# Fitting a nanobody to a CopY family transcriptional regulator

This site on a CopY family transcriptional regulator from Streptomyces poses an awkward chemical problem. Much of it consists of alanine, proline and glutamine in loops and strands. Small nonpolar side chains offer little surface to bury, while exposed polar groups already hydrogen bond with water, so a binder has to repay the cost of displacing that water.

Target sequence: MTLGALESAVMRVCWEVQAPVTVRAVLDRLNEGRERPLAYTTVMTVMTRLAEKRLLDRAIQGRGYAYTAAVADEAAIAVREVLRAHGDAAVAHFAAEASLDPQLRDRLRRLLEQSP

Starting nanobody (VHH): QVQLVESGGGLVQPGGSLRLSCAASGFTFSDYNMIWVRQAPGKGPEWIAYIKADGSIWRDDSTKGRFTISRDNAKNTLYLQMTSLKPEDTALYYCARQYRLGGWFAYRGPGTQVTVSS

A model of the two together, with the target as the first chain:
């Protein structure tokens, strides 16, 4: 999947804040310095779609939702998209690239052991 | 193995207090952001309080300062101090650790039940 410009901007806000945020908080952040402010419903729709894509987690907060990033950065998004688009073939190619580079292989192994 | 085990729940009368604990093992606790979440029957999860590795805190306004998150890195333990409890606070309360690649729910405990009833 490819993120549109507004989706990317929303994710950037969520990564910068590093805490649960409301649609209002994201909207206010995105509207800083804009000549034509984004509508609340526009940002709400984008954040709902990002949650459906599992790029944001959300939970109830008061009468609405709070959101936080479900992925750490754009590299995590890119890896997820490659795996979604190509499945087992992508896994095979990741394994092949690792086998060509002993340092990469060793680093990947350590990361997998570190993360259960 | 990453493990989180909650305790301190139970039955309490309205207006009462409870202190929940979340014992952590299998990772360097002081490096991770932590959160308390509650879930009542038939409702979605509700984020209660969040504490970063650096100690900064976010709290849900709906609890109006009745709940305070804290951590003791020497004991690998996360806490939630709950006061002035109300029947609407009845829920399963669990802690979660942020995954290094993002996301929260891959590393959560089984939770501890809090029931506020007269």
């Amino acid at each position: 999947m490819t993120l549109g410009a507004l989706e990317s901007a929303v994710m950037r806000v969520c990564w910068e804040v590093q805490a649960p945020v409301t649609v209002r908080a994201v909207l206010d952040r995105l509207n800083e310095g804009r000549e034509r402010p984004l509508a609340y419903t526009t940002v709400m729709t984008v954040m709902t779609r990002l949650a459906e894509k599992r790029l944001l987690d959300r939970a109830i907060q008061g009468r609405g939702y709070a959101y936080t990033a479900a992925v750490a950065d754009e590299a995590a998004i890119a890896v997820r998209e490659v795996l979604r688009a190509h499945g087992d073939a992508a896994v095979a190619h990741f394994a092949a690239e690792a086998s060509l580079d002993p340092q990469l292989r060793d680093r990947l192994r350590r990361l997998l052991e570190q993360s259960p | 193995q990453v493990q989180l085990v909650e305790s301190g729940g139970g039955l309490v009368q309205p207006g009462g207090s409870l202190r929940l604990s979340c014992a952590a093992s299998g990772f360097t606790f002081s490096d991770y952001n932590m959160i308390w979440v509650r879930q009542a029957p038939g409702k979605g999860p509700e984020w209660i309080a969040y504490i970063k590795a650096d100690g900064s805190i976010w709290r849900d306004d709906s609890t109006k300062g009745r709940f305070t998150i804290s951590r003791d890195n020497a004991k690998n333990t996360l806490y939630l101090q709950m006061t002035s409890l109300k029947p609407e606070d009845t829920a399963l309360y669990y802690c979660a650790r942020q995954y290094r690649l993002g996301g929260w729910f891959a590393y959560r405990g089984p939770g501890t039940q809090v029931t506020v009833s007269s």

All structures and binding outcomes here are computed predictions, with nothing measured. Numbering runs sequentially along each chain and follows no antibody scheme. Each mutant is made from and compared with the parent, meaning the best design so far.

## 1. W104N

Binder W104 sits in CDR3. The starting design cannot be placed reliably on the target, so the tryptophan has no assignable contacts. What W104N produces is much tighter predicted binding, and this mutant becomes the parent.

N104 rests against target A70, and the backbones of these residues share a hydrogen bond. A reasonable inference is that the bulky indole keeps the loop from getting close enough to pair this way.

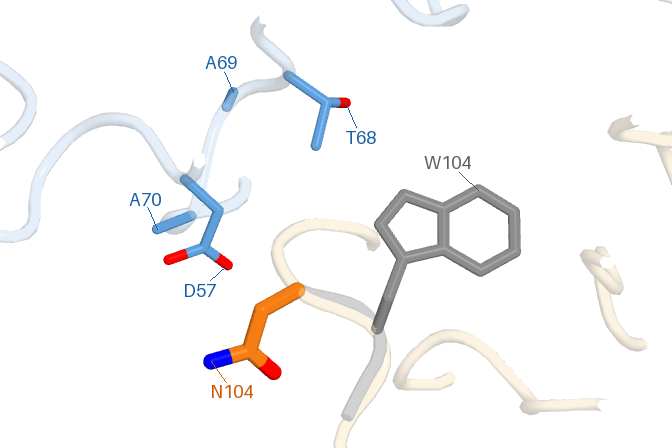
Binder W104N, with the old side chain in gray, the new one in orange, and target D57, T68, A69 and A70 in blue. Here and below, any dashes link polar atoms that lie close in one sampled model; the discussion ignores those that don't recur across predictions.

## 2. N104G

This mutation removes the asparagine side chain that lies against target A70. Variant N104G, modelled against the target, shows a gain in affinity and is carried forward.

G104 keeps the backbone hydrogen bond but gives up the packing on A70, and binder D60 stops packing against target Q61. Lost contacts don't explain a gain. Possibly glycine's wider range of backbone angles lets the loop make the same bond with less strain.

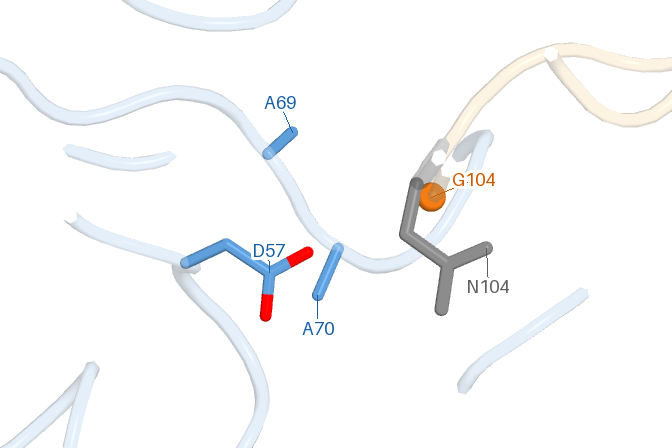
Binder N104G beside target D57, A69 and A70.

## 3. W58V

In CDR2, binder W58 covers target A19 and P20. Valine is also hydrophobic, but short and branched. Per the model, W58V lowers affinity sharply, so the parent stays.

V58 still reaches A19 but loses P20. Proline rings sit well against aromatic faces, and valine probably cannot replace that broad contact.

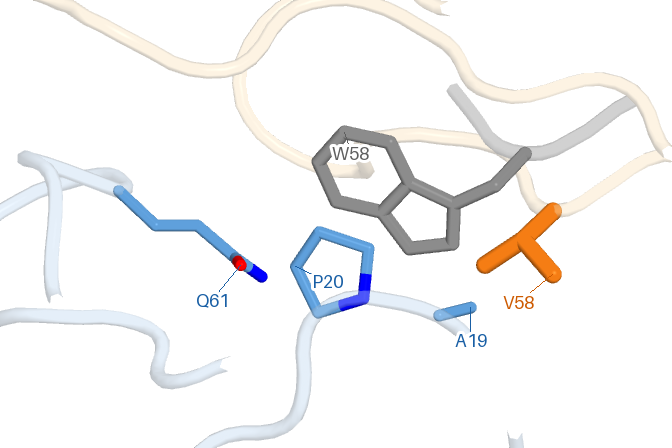
Binder W58V near target A19, P20 and Q61.

## 4. W58S

Here the same tryptophan over target A19 and P20 becomes a small, polar serine. The predicted outcome of W58S is a large loss of binding, and the mutant is dropped.

The model no longer settles on a reliable complex, so there are no new contacts to read. Presumably serine offers too little nonpolar surface to hold this target loop.

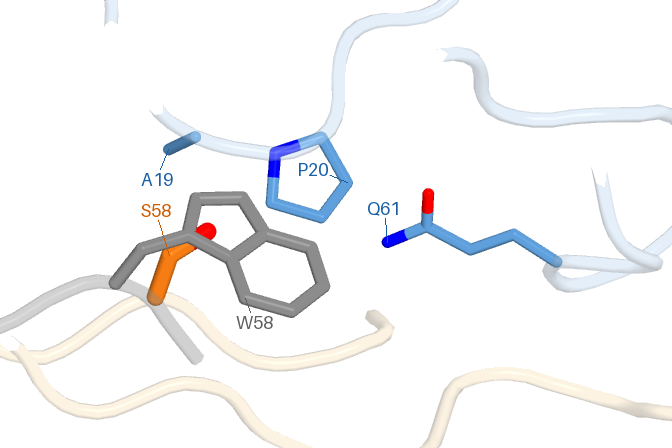
Binder W58S shown with target A19, P20 and Q61.

## 5. W58L

Leucine puts an aliphatic chain longer than valine where binder W58 meets target A19 and P20. It seems from the model that W58L, placed in the parent, is strongly unfavorable to binding. The tryptophan stays.

L58 contacts A19 alone, while binder D60 trades its hydrogen bond to target Q61 for packing. With P20 uncovered again, hydrophobicity seems insufficient without the indole's size and flat shape.

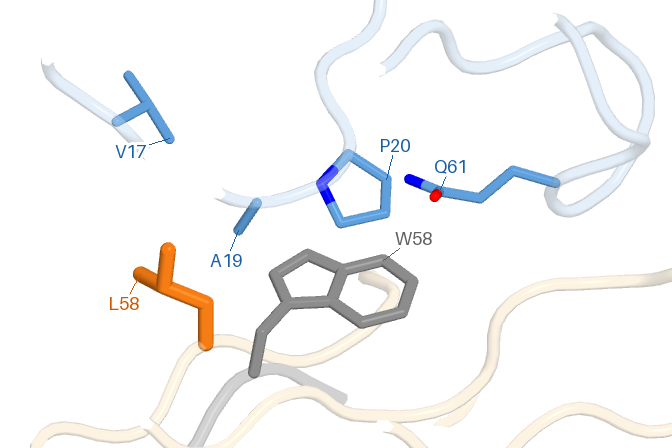
Binder W58L alongside target V17, A19, P20 and Q61.

## 6. Y99N

Binder Y99, in CDR3, leans on target P116, the last residue of the chain shown. Asparagine replaces its ring with a small amide. The computed consequence of Y99N for complex formation is a loss, and the parent keeps Y99.

N99 still touches P116, but contacts shift elsewhere. Binder Y50 gains packing on target Q18 and P20 and a hydrogen bond to the Q18 backbone. Meanwhile, binder Y32, K52 and G104 lose their hydrogen bonds to target S115, Q18 and A70, respectively. The ring may therefore help set how the whole nanobody sits.

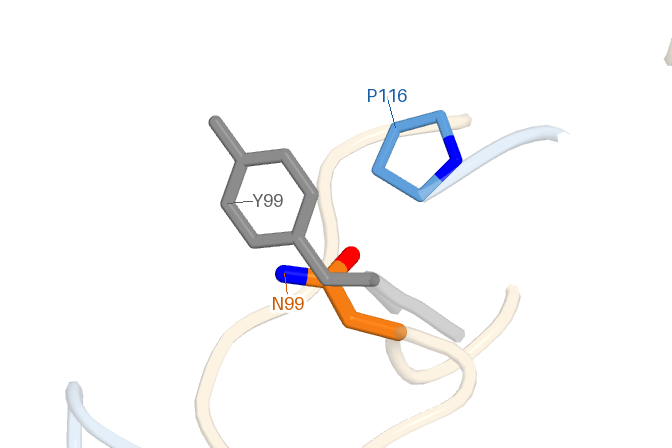
Binder Y99N next to target P116.

## 7. R100Y

Binder R100, also in CDR3, lies along target Q114 and hydrogen bonds to it. It also bonds to the backbone of target S115 and pairs its own backbone with that of P116. What R100Y produces is far weaker predicted binding, so it is not kept.

No dependable binding geometry emerges. A rigid phenol probably cannot imitate arginine's flexible reach and spread of hydrogen bond donors.

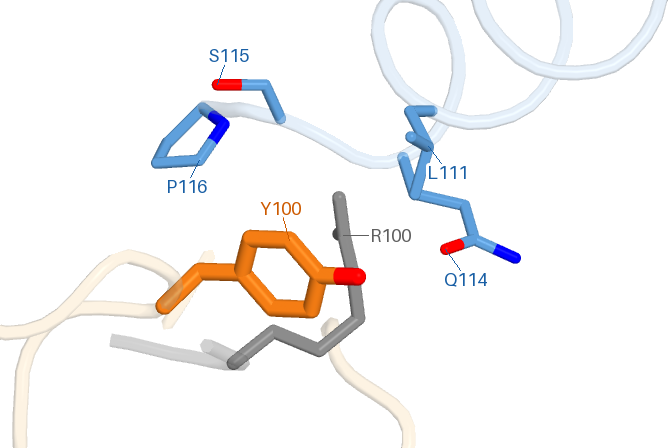
Binder R100Y with target L111, Q114, S115 and P116.

## 8. Y50W

Binder Y50, in CDR2, only grazes target Q18, and tryptophan enlarges its aromatic surface. Variant Y50W shows a gain in computed affinity and becomes the parent.

W50 lies against target Q18, A19 and P20, the same loop that binder W58 engages. Binder K52 loses a hydrogen bond to Q18, but wider coverage of the loop likely outweighs that cost.

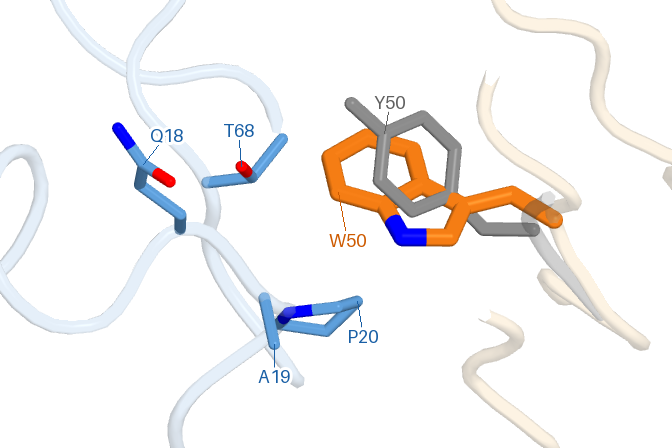
Binder Y50W beside target Q18, A19, P20 and T68.

## 9. W58I

With W50 now sharing target A19 and P20, binder W58 is changed to isoleucine. Per the model, W58I greatly lowers affinity, and the parent stands.

Like valine and leucine, I58 holds A19 and misses P20. New packing of binder E46 on target I60 and binder D60 on target Q61 does not compensate. Apparently W50 cannot take over the job of W58.

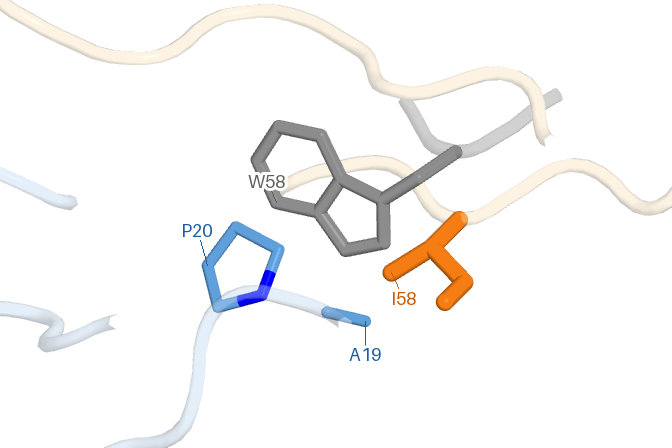
Binder W58I near target A19 and P20.

## 10. G103W

Binder G103, in CDR3, skims target A69, A70, V71 and A72. This mutation swaps the smallest residue for the largest. The expected outcome of G103W is a loss of binding, so glycine is retained.

W103 packs against target V71, A72 and A76, but binder W50 comes off target Q18. Making room for the indole may disturb the fit by more than the added contact is worth.

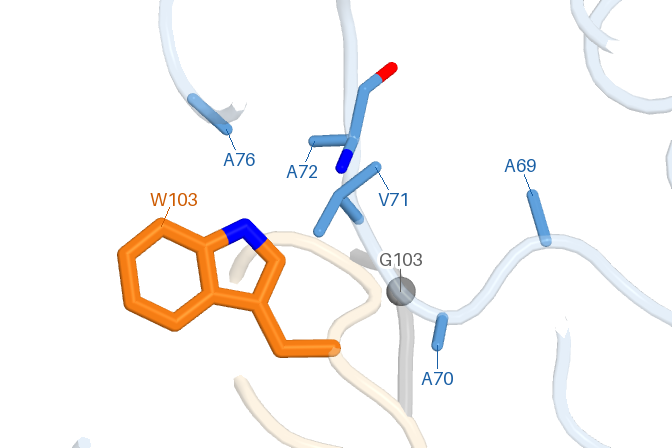
Binder G103W with target A69, A70, V71, A72 and A76.

## 11. R100L

Leucine keeps some of the aliphatic character of binder R100 but removes the charged group from its contact with target Q114 through P116. In the parent, R100L appears unfavorable to predicted binding and is set aside.

L100 merely brushes target L111 and Q114. Binder Y32 and R97 also lose their hydrogen bonds to target S115, and binder Y99 leaves target P116. This suggests that arginine holds the target's tail where those residues can reach it.

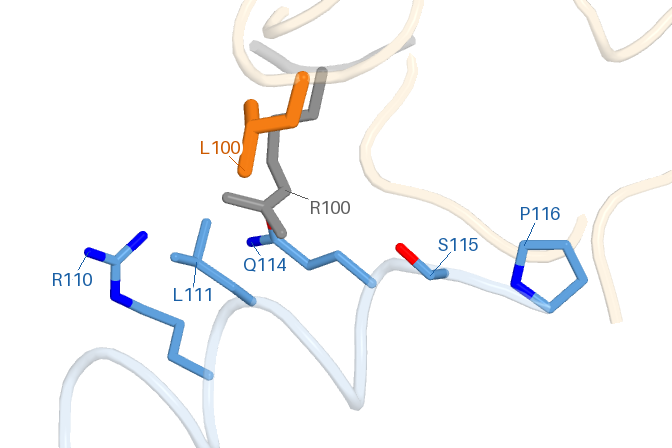
Binder R100L among target R110, L111, Q114, S115 and P116.

## 12. G103M

Methionine adds a flexible, unbranched chain where binder G103 passes lightly over target A69 through A72. The modelled consequence of G103M for complex formation is a loss, leaving the parent unchanged.

M103 contacts target Q18 and A69, and binder R100 gains a hydrogen bond to the backbone of target L111. However, binder W50 again loses Q18, so even a pliable side chain seems to unsettle the existing fit.

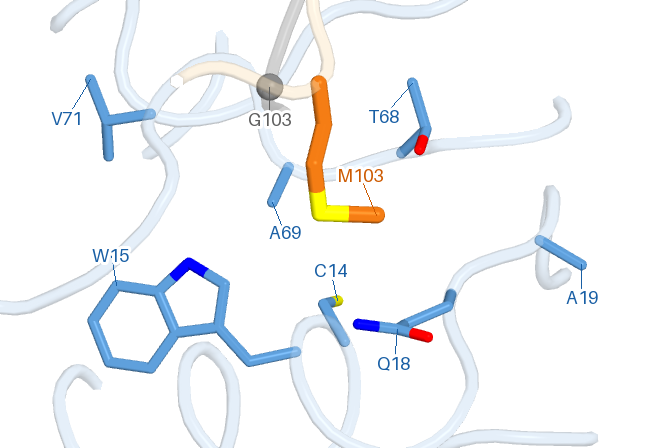
Binder M103 from G103M, with nearby target residues including W15, Q18, A69 and V71.

## 13. G103L

Leucine puts a shorter, branched chain in place of the same glycine beside target A69 through A72. What G103L produces is much weaker predicted binding, and it is discarded.

L103 makes only glancing contact with target A70 and V71, while binder W50 loses target Q18 once more. Leucine may fare worse than tryptophan or methionine because it causes a similar disturbance with no packing in return.

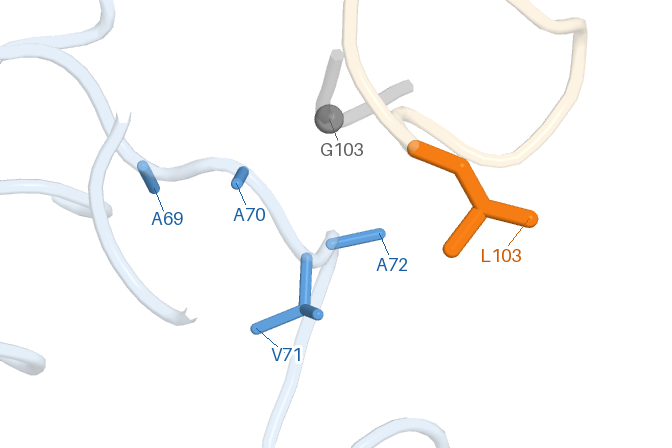
Binder G103L beside target A69, A70, V71 and A72.

## 14. Y32H

In CDR1, binder Y32 hydrogen bonds to the backbone of target S115. Histidine is a polar aromatic with less reach. Variant Y32H shows essentially no change in predicted affinity, and the parent keeps tyrosine.

H32 has no persistent contact with the target. The tyrosine's bond therefore seems to add little, perhaps because water serves the S115 backbone about as well.

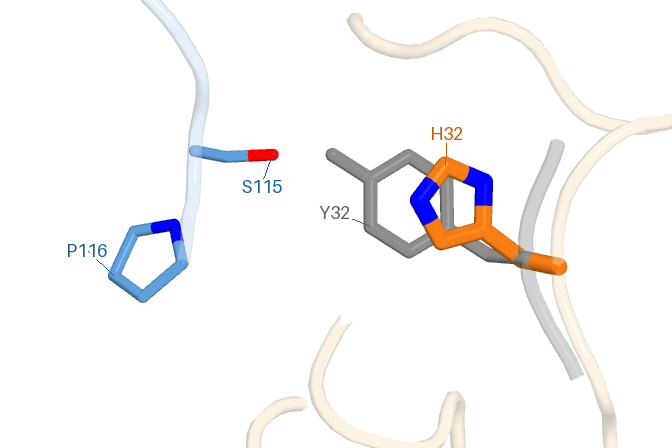
Binder Y32H near target S115 and P116.

## 15. G102S

Binder G102, in CDR3, has only faint contact with target A72. Serine adds a small side chain with a hydroxyl. Per the model, G102S lowers affinity, so it is not carried forward.

S102 just skirts target A70, V71 and A72. Binder R100 gains a hydrogen bond to the backbone of target L111, but binder W50 loses its packing on target Q18. The loop may depend on a shape that glycine adopts more easily.

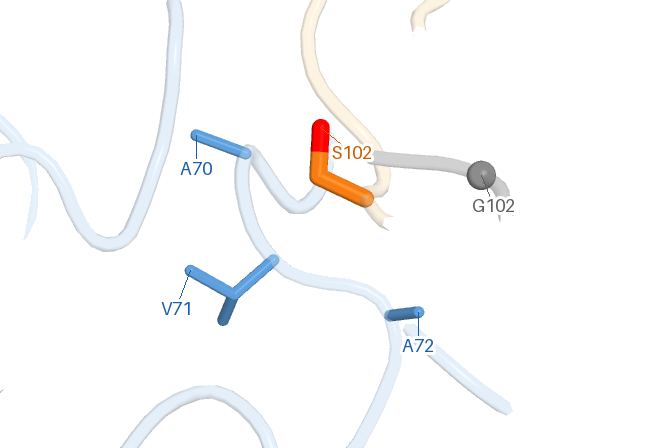
Binder G102S alongside target A70, V71 and A72.

## 16. G102T

Threonine brings a hydroxyl and a methyl branch to this glycine near target A72. The computed outcome of G102T is a loss of binding, and G102 remains.

T102 hardly engages target A70, V71 and A72, and the backbone bond between binder G104 and target A70 disappears. Serine and threonine cost different contacts, but both results fit a need for backbone freedom here.

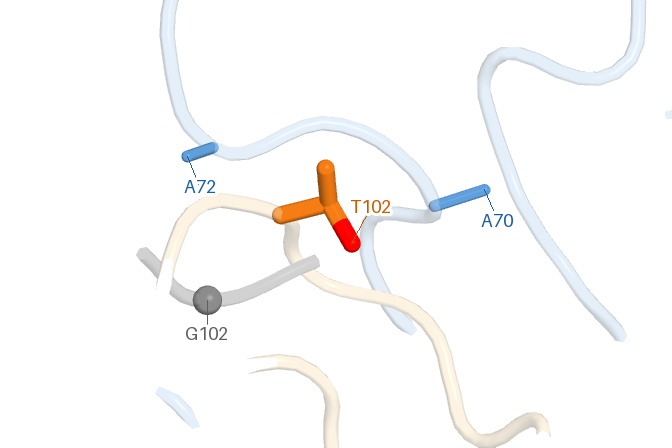
Binder G102T next to target A70 and A72.

## 17. R100Y

Tyrosine again replaces the arginine that holds target Q114, S115 and P116, this time in the parent carrying W50. In this setting, R100Y is predicted to be strongly unfavorable to binding, and arginine stays.

Y100 settles against target L111, and binder V2 picks up target P116. Binder Y32 and R97 lose target S115, and binder Y99 loses P116. The new nonpolar contacts seem a poor substitute for the hydrogen bond network.

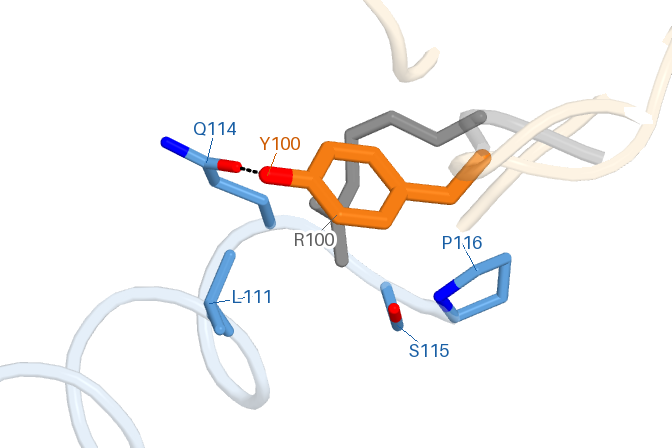
Binder R100Y shown beside target L111, Q114, S115 and P116.

## 18. R100H

Histidine can hydrogen bond, though it is shorter than the binder arginine spanning target Q114 through P116 and is usually neutral. The predicted consequence of R100H for complex formation is a large loss, so the parent is retained.

H100 only packs against target S115. Binder Y32, R97 and Y99 lose their tail contacts, just as with leucine and tyrosine. Polarity alone seems inadequate without arginine's length, charge or donor geometry.

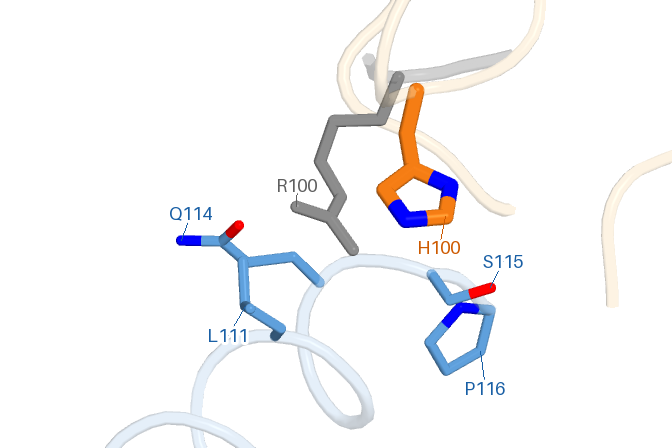
Binder R100H near target L111, Q114, S115 and P116.

## The best design and what this target wants

The best design is mutant 8, which is Y50W+W104G relative to the start. It is predicted to bind far better than the starting nanobody, with a confidently modelled interface.

Final sequence: QVQLVESGGGLVQPGGSLRLSCAASGFTFSDYNMIWVRQAPGKGPEWIAWIKADGSIWRDDSTKGRFTISRDNAKNTLYLQMTSLKPEDTALYYCARQYRLGGGFAYRGPGTQVTVSS

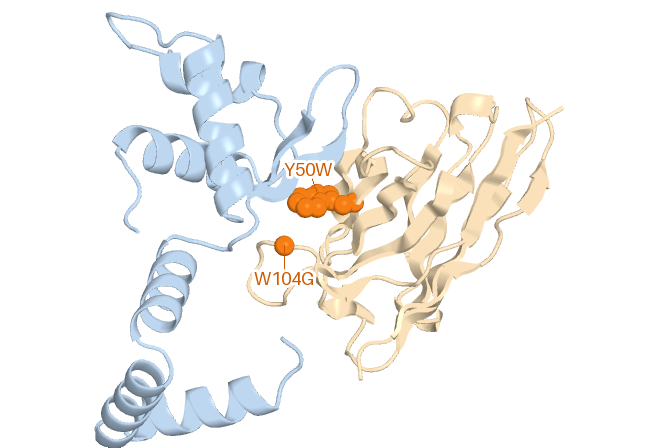
The whole final complex, with the target in pale blue, the binder in pale orange and the changes Y50W+W104G as orange spheres.

The predictions favor broad aromatic faces over the target's Q18 to P20 loop, with tryptophan at both binder positions 50 and 58, while binder K52 bonds to the Q18 backbone. In the binder framework, W47 packs against target P20, D57 to A59 and A66 to T68, and P45 pairs backbones with target I60. K52, W47 and P45 are never mutated here, so their roles rest on modelled contacts alone.

In CDR3, the predictions favor glycine at positions 102 to 104, which probably lets the backbone approach target A70. At the target's tail they favor arginine at binder position 100 and tyrosine at 99, with binder R97 bonding to target S115. Binder position 32 tolerates histidine.

The changes to avoid, by these predictions, are aliphatic or small polar residues at binder position 58, added side chains in the glycine stretch, and replacement of R100. Judge any new contact by what it costs elsewhere, since several mutants gain local packing and still lose predicted affinity.